Designing a minibinder against a family 25 carbohydrate binding module

The target was a Bacillota protein containing a family 25 carbohydrate binding module, and the sequence used may be just one domain of it.

Target sequence: MYHHGWSDSQKGVHVKSLSPDGKDITIIYNGLLDKSGASQVFLHAGFGDPANWRIVDDYRMQRTPEGWKKTLNMEDSTLTFCFRDAANNWDNNNGYNWTYKIT

The site centred on the target's stretch from A87 to G95, rich in asparagine and including W90. It also took in a helical patch at L32, L33, K35 and S36, and a surface around H44, W53 and V56.

The binder, 87 residues long, began as: LSPRFQLVLQNLMTQGEAQNPANMKPLSAEEILAKHIKMGLELVGGDAEKLIKEARAFFLENVKDKKKAEELAKNVKKAIEIYLASQ

Its first helix and the following loop supplied most of the starting contacts. Each step edited the best design so far, which we'll call the parent. Every structure and binding outcome here was predicted by computer, and none was measured.

We begin with L7Y, in the binder's first helix, where leucine rested against target L33, N89 and D91. Predicted binding was impaired, and the parent stayed. The variant could not be placed reliably, so we can only suspect that tyrosine was too bulky.

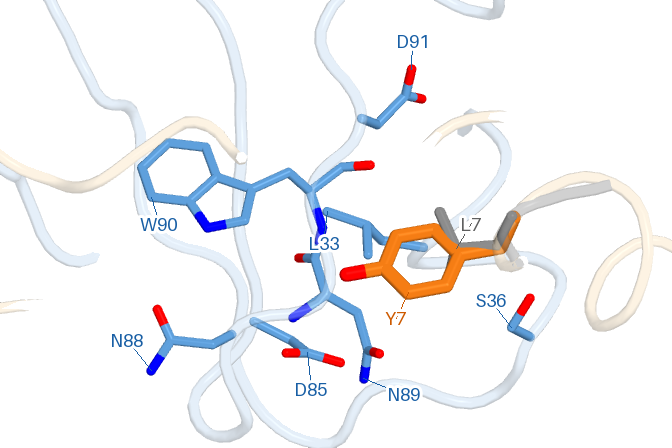
L7Y overlaid on the parent's pose, with the old side chain gray, the new one orange, and target residues including L33, N89 and D91 blue. Dashes in these pictures mark polar contacts in a single prediction; some don't hold up in repeat predictions, and the text doesn't count them.

The next step paired P3K with V63L. Binder P3, in the first helix, lay against target K35 and made a backbone hydrogen bond to S36, while loop residue V63 grazed target Y96. The pair made for a worse predicted binder and was dropped. No dependable pose emerged to explain why.

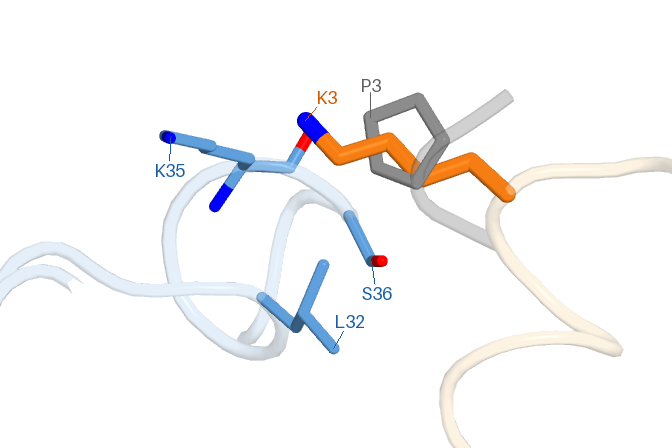
P3K overlaid on the parent's pose, beside target L32, K35 and S36.

Then came Q15P and E17P, in the loop after the first helix. Q15 had no regular partner, and E17 only brushed target N92. This variant was thought better able to bind, and it became the parent. P17 now sat against target H44 and W90, with a backbone hydrogen bond to N97, and binder T14 gained hydrogen bonds to target N92 and G95. P15 hardly reached the target. Proline stiffens loops and fits well against aromatic rings, so either edit may have helped.

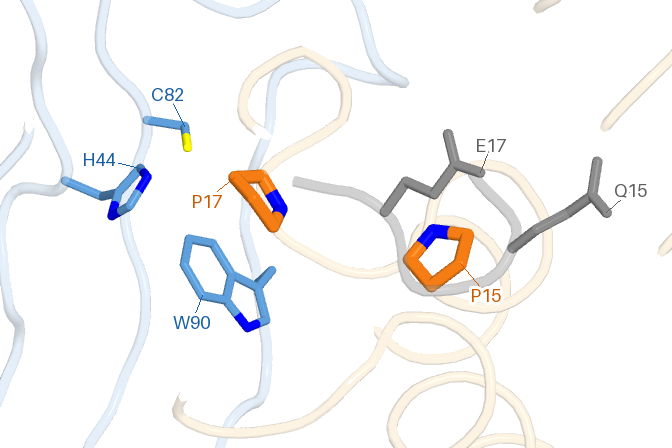
E17P and Q15P near target H44, C82 and W90, with the earlier binder overlaid on the new pose.

In the same loop, T14Y came with P21S. T14 was hydrogen bonded to target N92 and G95, and P21 by now had no lasting contact. Predicted binding went up, and both edits were carried forward. Y14 lay against target N94 and G95, keeping the backbone bond to N92 but losing threonine's side-chain bonds, while S21 bonded to target H44. This step alone could not say which edit helped.

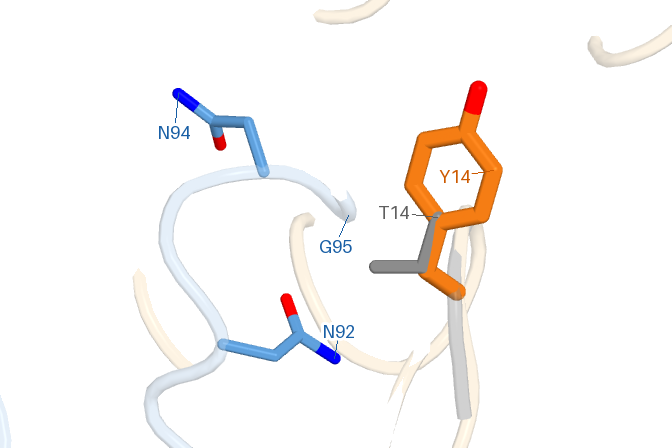
T14Y beside target N92, N94 and G95.

L7S and H36Y followed. L7 still lay on target L33, N89 and D91, and H36, in the binder's second helix, hydrogen bonded to target N89. The pair was predicted to reduce affinity sharply and was discarded. S7 only skimmed the surface, and binder Q10 lost its bond to target D91, although Y36 bonded to target N88 and N89. Losing leucine's hydrophobic bulk was a plausible cause, but was not isolated.

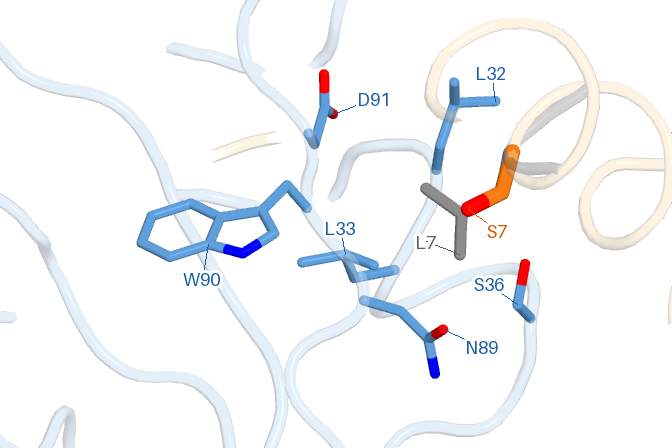
L7S among target L32, L33, S36, N89 and D91.

Back in the loop, P17M and S21P replaced the proline on target H44 and W90 and the serine bonded to H44. The binding outlook was likely negative, so the parent stood. Neither new residue held a contact. A flexible methionine may have been a poor substitute for the rigid ring, though the two losses could not be separated.

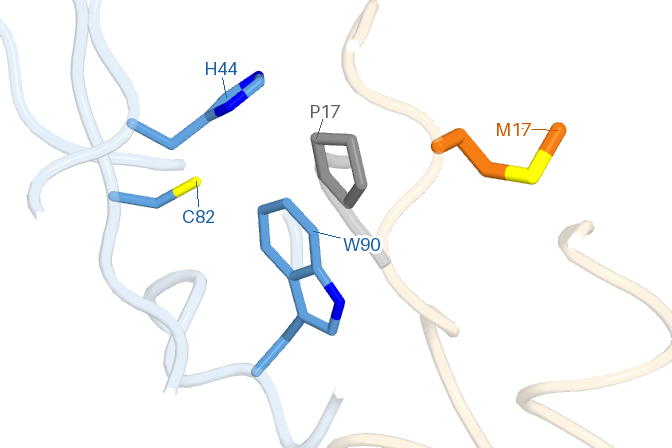
P17M near target H44, C82 and W90.

M24K was then combined with H36Y. Loop residue M24 had no settled contact, and H36 had its bond to target N89. Modelled binding was impaired, and neither edit was kept. Y36 preserved that bond and K24 found no partner, but binder L7 came away from target N89 and D91. Perhaps the larger ring disturbed the seating of the first helix.

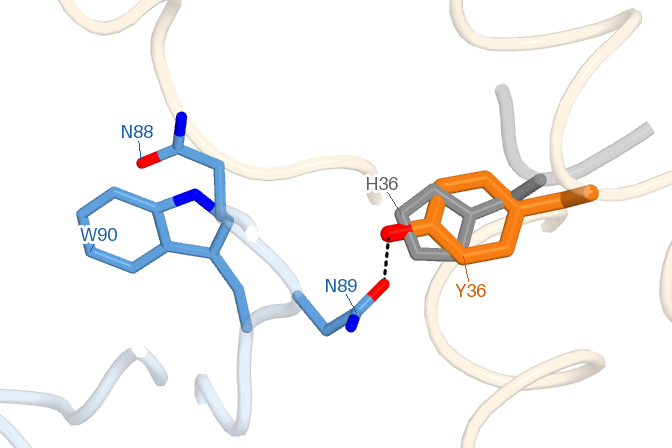
H36Y beside target N88, N89 and W90.

A single edit, M13H, changed a first-helix methionine that leaned on target N94. It made for a far worse predicted binder and was rejected. Histidine scarcely reached N94, and binder L7 and Q10 lost contacts along target D91 to N93. Methionine's long, pliable side chain probably helped seat this whole part of the helix.

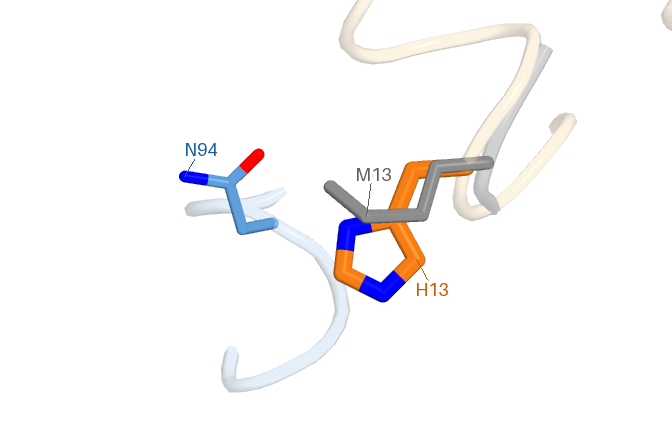
M13H next to target N94.

Next were the loop edits G16M and Q19Y. G16 made a backbone hydrogen bond to target N92, and Q19 lightly touched target G95. The variant was expected to bind about as well as the parent, which was retained. The pose shifted, with M16 against target C82, W90 and N92, and Y19 against H44. Binder P17 lost target W90 and binder S21 lost target H44, so gains and losses may have cancelled.

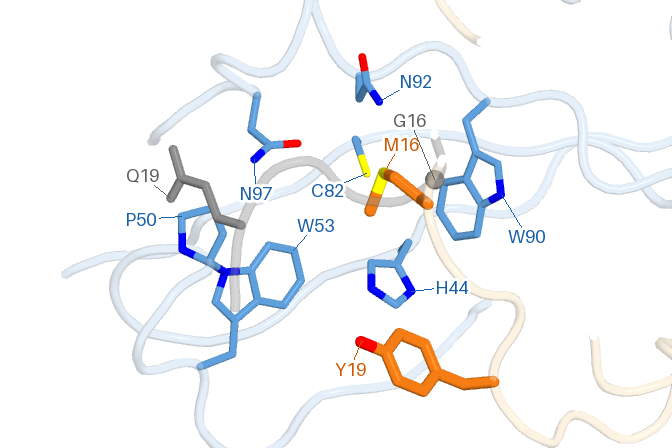
G16M and Q19Y with target H44, W53, C82, W90 and N92.

K35I changed the binder's own K35, a second-helix residue hydrogen bonded to the backbone of target A87. Predicted binding was flat, and the parent stayed. Isoleucine made no consistent contact, while binder I32 picked up target W90. The lysine's bond was apparently dispensable.

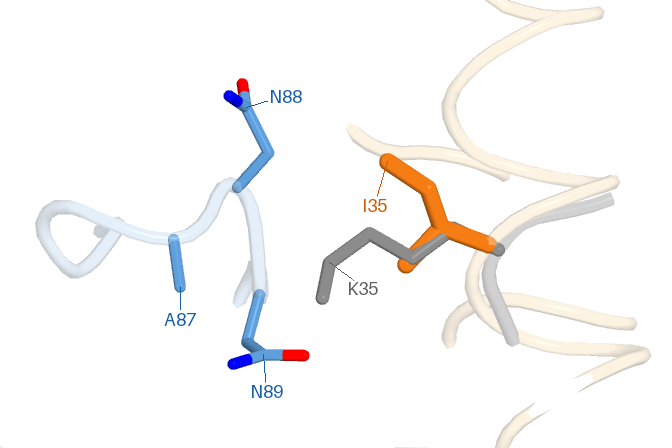
Binder K35I near target A87, N88 and N89.

Another step combined P17K with S21P, at the loop positions touching target H44 and, for P17, W90. The prediction classed it as affinity-reducing, and it was set aside. K17 barely met those rings, and P21 had no hydroxyl to bond with H44. As with methionine, a flexible chain seemed not to replace proline 17, though S21P again clouded the comparison.

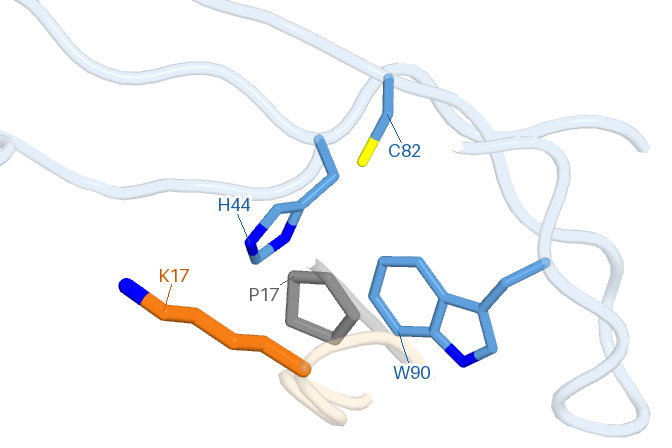
P17K near target H44, C82 and W90.

Q10D altered a first-helix glutamine that hydrogen bonded to target D91 and the backbone of W90, N93 and N94. The outlook for binding was likely negative, and glutamine stayed. Aspartate bonded only to target N94, and binder N62 lost its own bond there. Being shorter, negatively charged and unable to donate side-chain hydrogen bonds, aspartate presumably could not sustain the network.

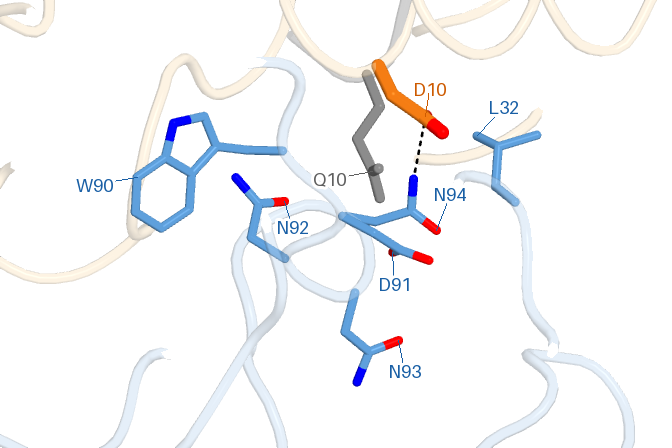
Q10D with target L32 and W90 through N94.

S21Q, on its own, replaced the loop serine bonded to target H44. Computed binding was essentially unchanged, so the parent remained. Glutamine found no steady partner, and binder I32 gained contact with target W90. That suggested the bond to H44 was worth little by itself.

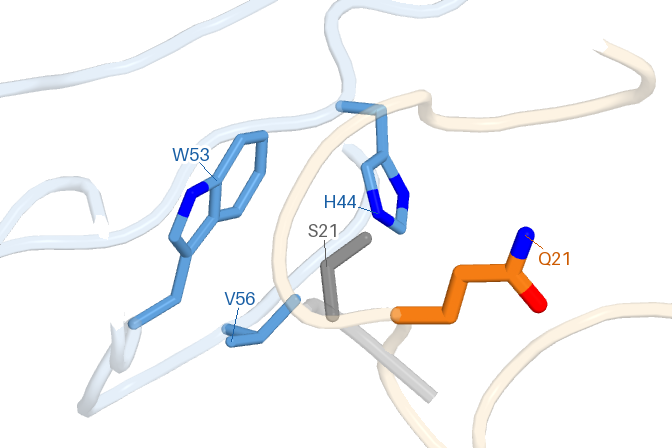
S21Q near target H44, W53 and V56.

Q19R was then tried with S21P. Q19 had been grazing target G95, and S21 bonding to target H44. Together they made for about the same predicted binder, and were not adopted. R19 bonded to the backbone of target G95 and lay along G95 and Y96, while P21 held no contact. Either arginine offset a loss, or proline cost little here.

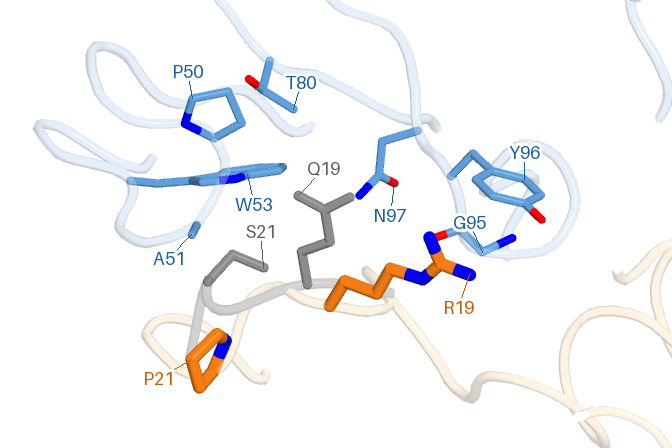
Q19R and S21P with target W53, G95, Y96 and N97.

N11F came with Q19N. In the first helix, N11 both rested on target W90 and hydrogen bonded to its backbone, whereas Q19 merely brushed target G95. The variant was thought far less able to bind and was dropped. With no trustworthy pose, the cause stayed uncertain, although phenylalanine's side chain cannot make asparagine's hydrogen bond.

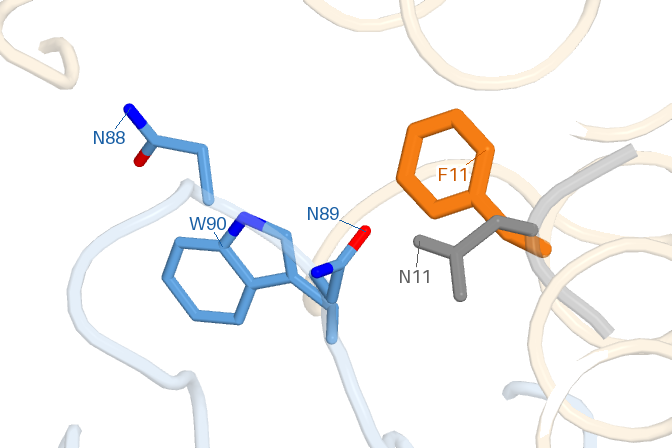
N11F beside target N88, N89 and W90.

Y14L replaced the loop tyrosine that lay on target N94 and G95 and made a backbone bond to N92. Predicted binding went down, and the parent held. Leucine kept that bond and the G95 contact but lost N94. A purely hydrophobic side chain probably suited this polar patch poorly.

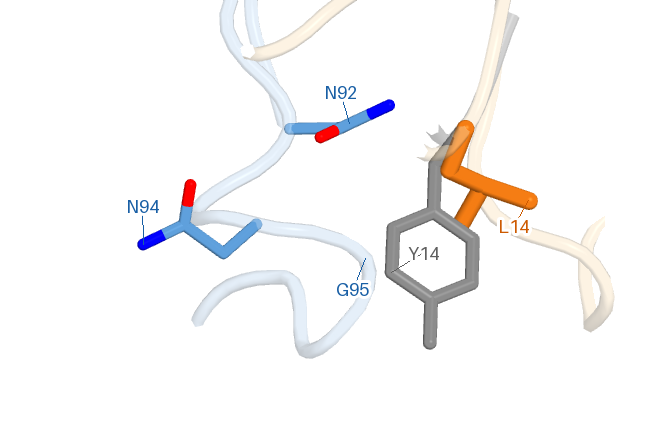
Y14L beside target N92, N94 and G95.

In the first helix, P3E and L7V changed the proline at target K35 and S36 and the leucine on target L33, N89 and D91. The pair was predicted to lower affinity and was left behind. E3 still touched the target's helix but lacked the backbone bond to S36. V7 traded target D91 for L32, and binder Q10 lost its bonds to target W90 and D91. Either edit could have unsettled the helix.

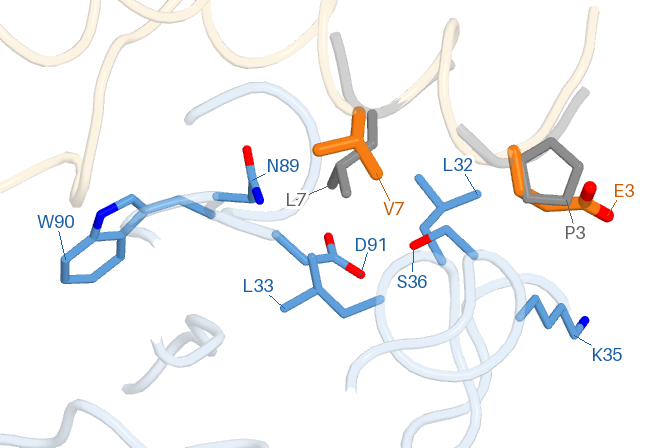
L7V and P3E with target L32, L33, K35, S36, N89 and D91.

Y14T put threonine back in place of the tyrosine on target N94 and G95. The predicted binding outlook was strongly positive, and this became the parent. T14 kept those contacts and bonded to target N92 through both backbone and side chain. Further along, binder Q19 engaged target H44 and W53, and binder S21 met target V56, although binder L7 and Q10 shed some contacts. A small side chain with a hydroxyl close to the backbone seemed to seat the loop as neither tyrosine nor leucine could.

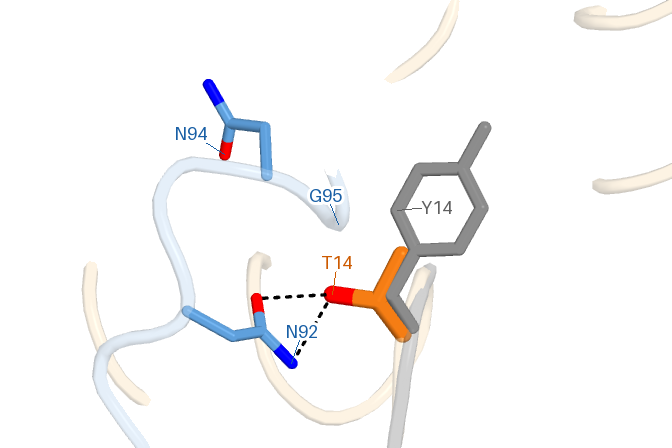
Y14T beside target N92, N94 and G95.

V8A was paired with A22E. V8, in the first helix, had no stable contact, and loop residue A22 just reached target V56. Predicted binding was severely impaired, and the parent was kept. No reliable pose was available to explain it. Glutamate might have been repelled by target D57, or losing valine might have weakened the binder's own fold.

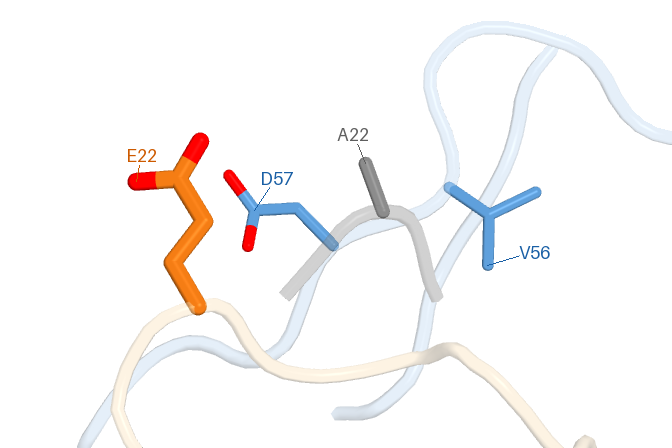
A22E overlaid on the parent's pose, near target V56 and D57.

The best design overall was the one produced by Y14T: LSPRFQLVLQNLMTPGPAQNSANMKPLSAEEILAKHIKMGLELVGGDAEKLIKEARAFFLENVKDKKKAEELAKNVKKAIEIYLASQ

It carried Q15P, E17P and P21S, had a confidently modelled interface, and was predicted to bind far better than the start. With threonine restored, only P21S separated it from the earlier Q15P and E17P design. So P21S was a predicted gain in its own right, and T14Y had been a costly passenger.

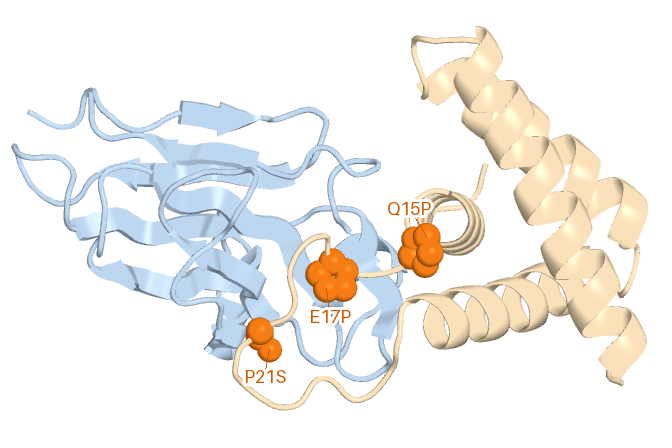
The whole final complex, with the target pale blue, the binder pale orange, and the side chains from Q15P, E17P and P21S as orange spheres.

What, then, did this target want? The predictions favored a first helix with leucine at 7 against target L33 and N89, methionine at 13 against target N94, and amide side chains at 10 and 11 to hydrogen bond with the target's backbone. Single edits supported Q10 and M13 most directly. Binder P3, H36 and N62 added contacts to target K35, N89 and N94 respectively, though their separate worth was never tested.

In the loop, the predictions favored threonine at 14 for bonding to target N92, and the proline pair at 15 and 17, with the second ring against target H44 and W90. With T14 present, they preferred serine to proline at 21, where it finished against target V56 and D57.

They argued against tyrosine at binder position 7, aspartate at 10, histidine at 13, and tyrosine or leucine at 14. Less directly, paired edits warned against replacing P3, shrinking L7, aromatic bulk at 11, tyrosine at 36, long flexible chains at 17, and V8A with A22E. Larger residues at 16 and 19 made new contacts without a predicted gain, so the predictions favored a well-seated helix and loop over simply adding bulk.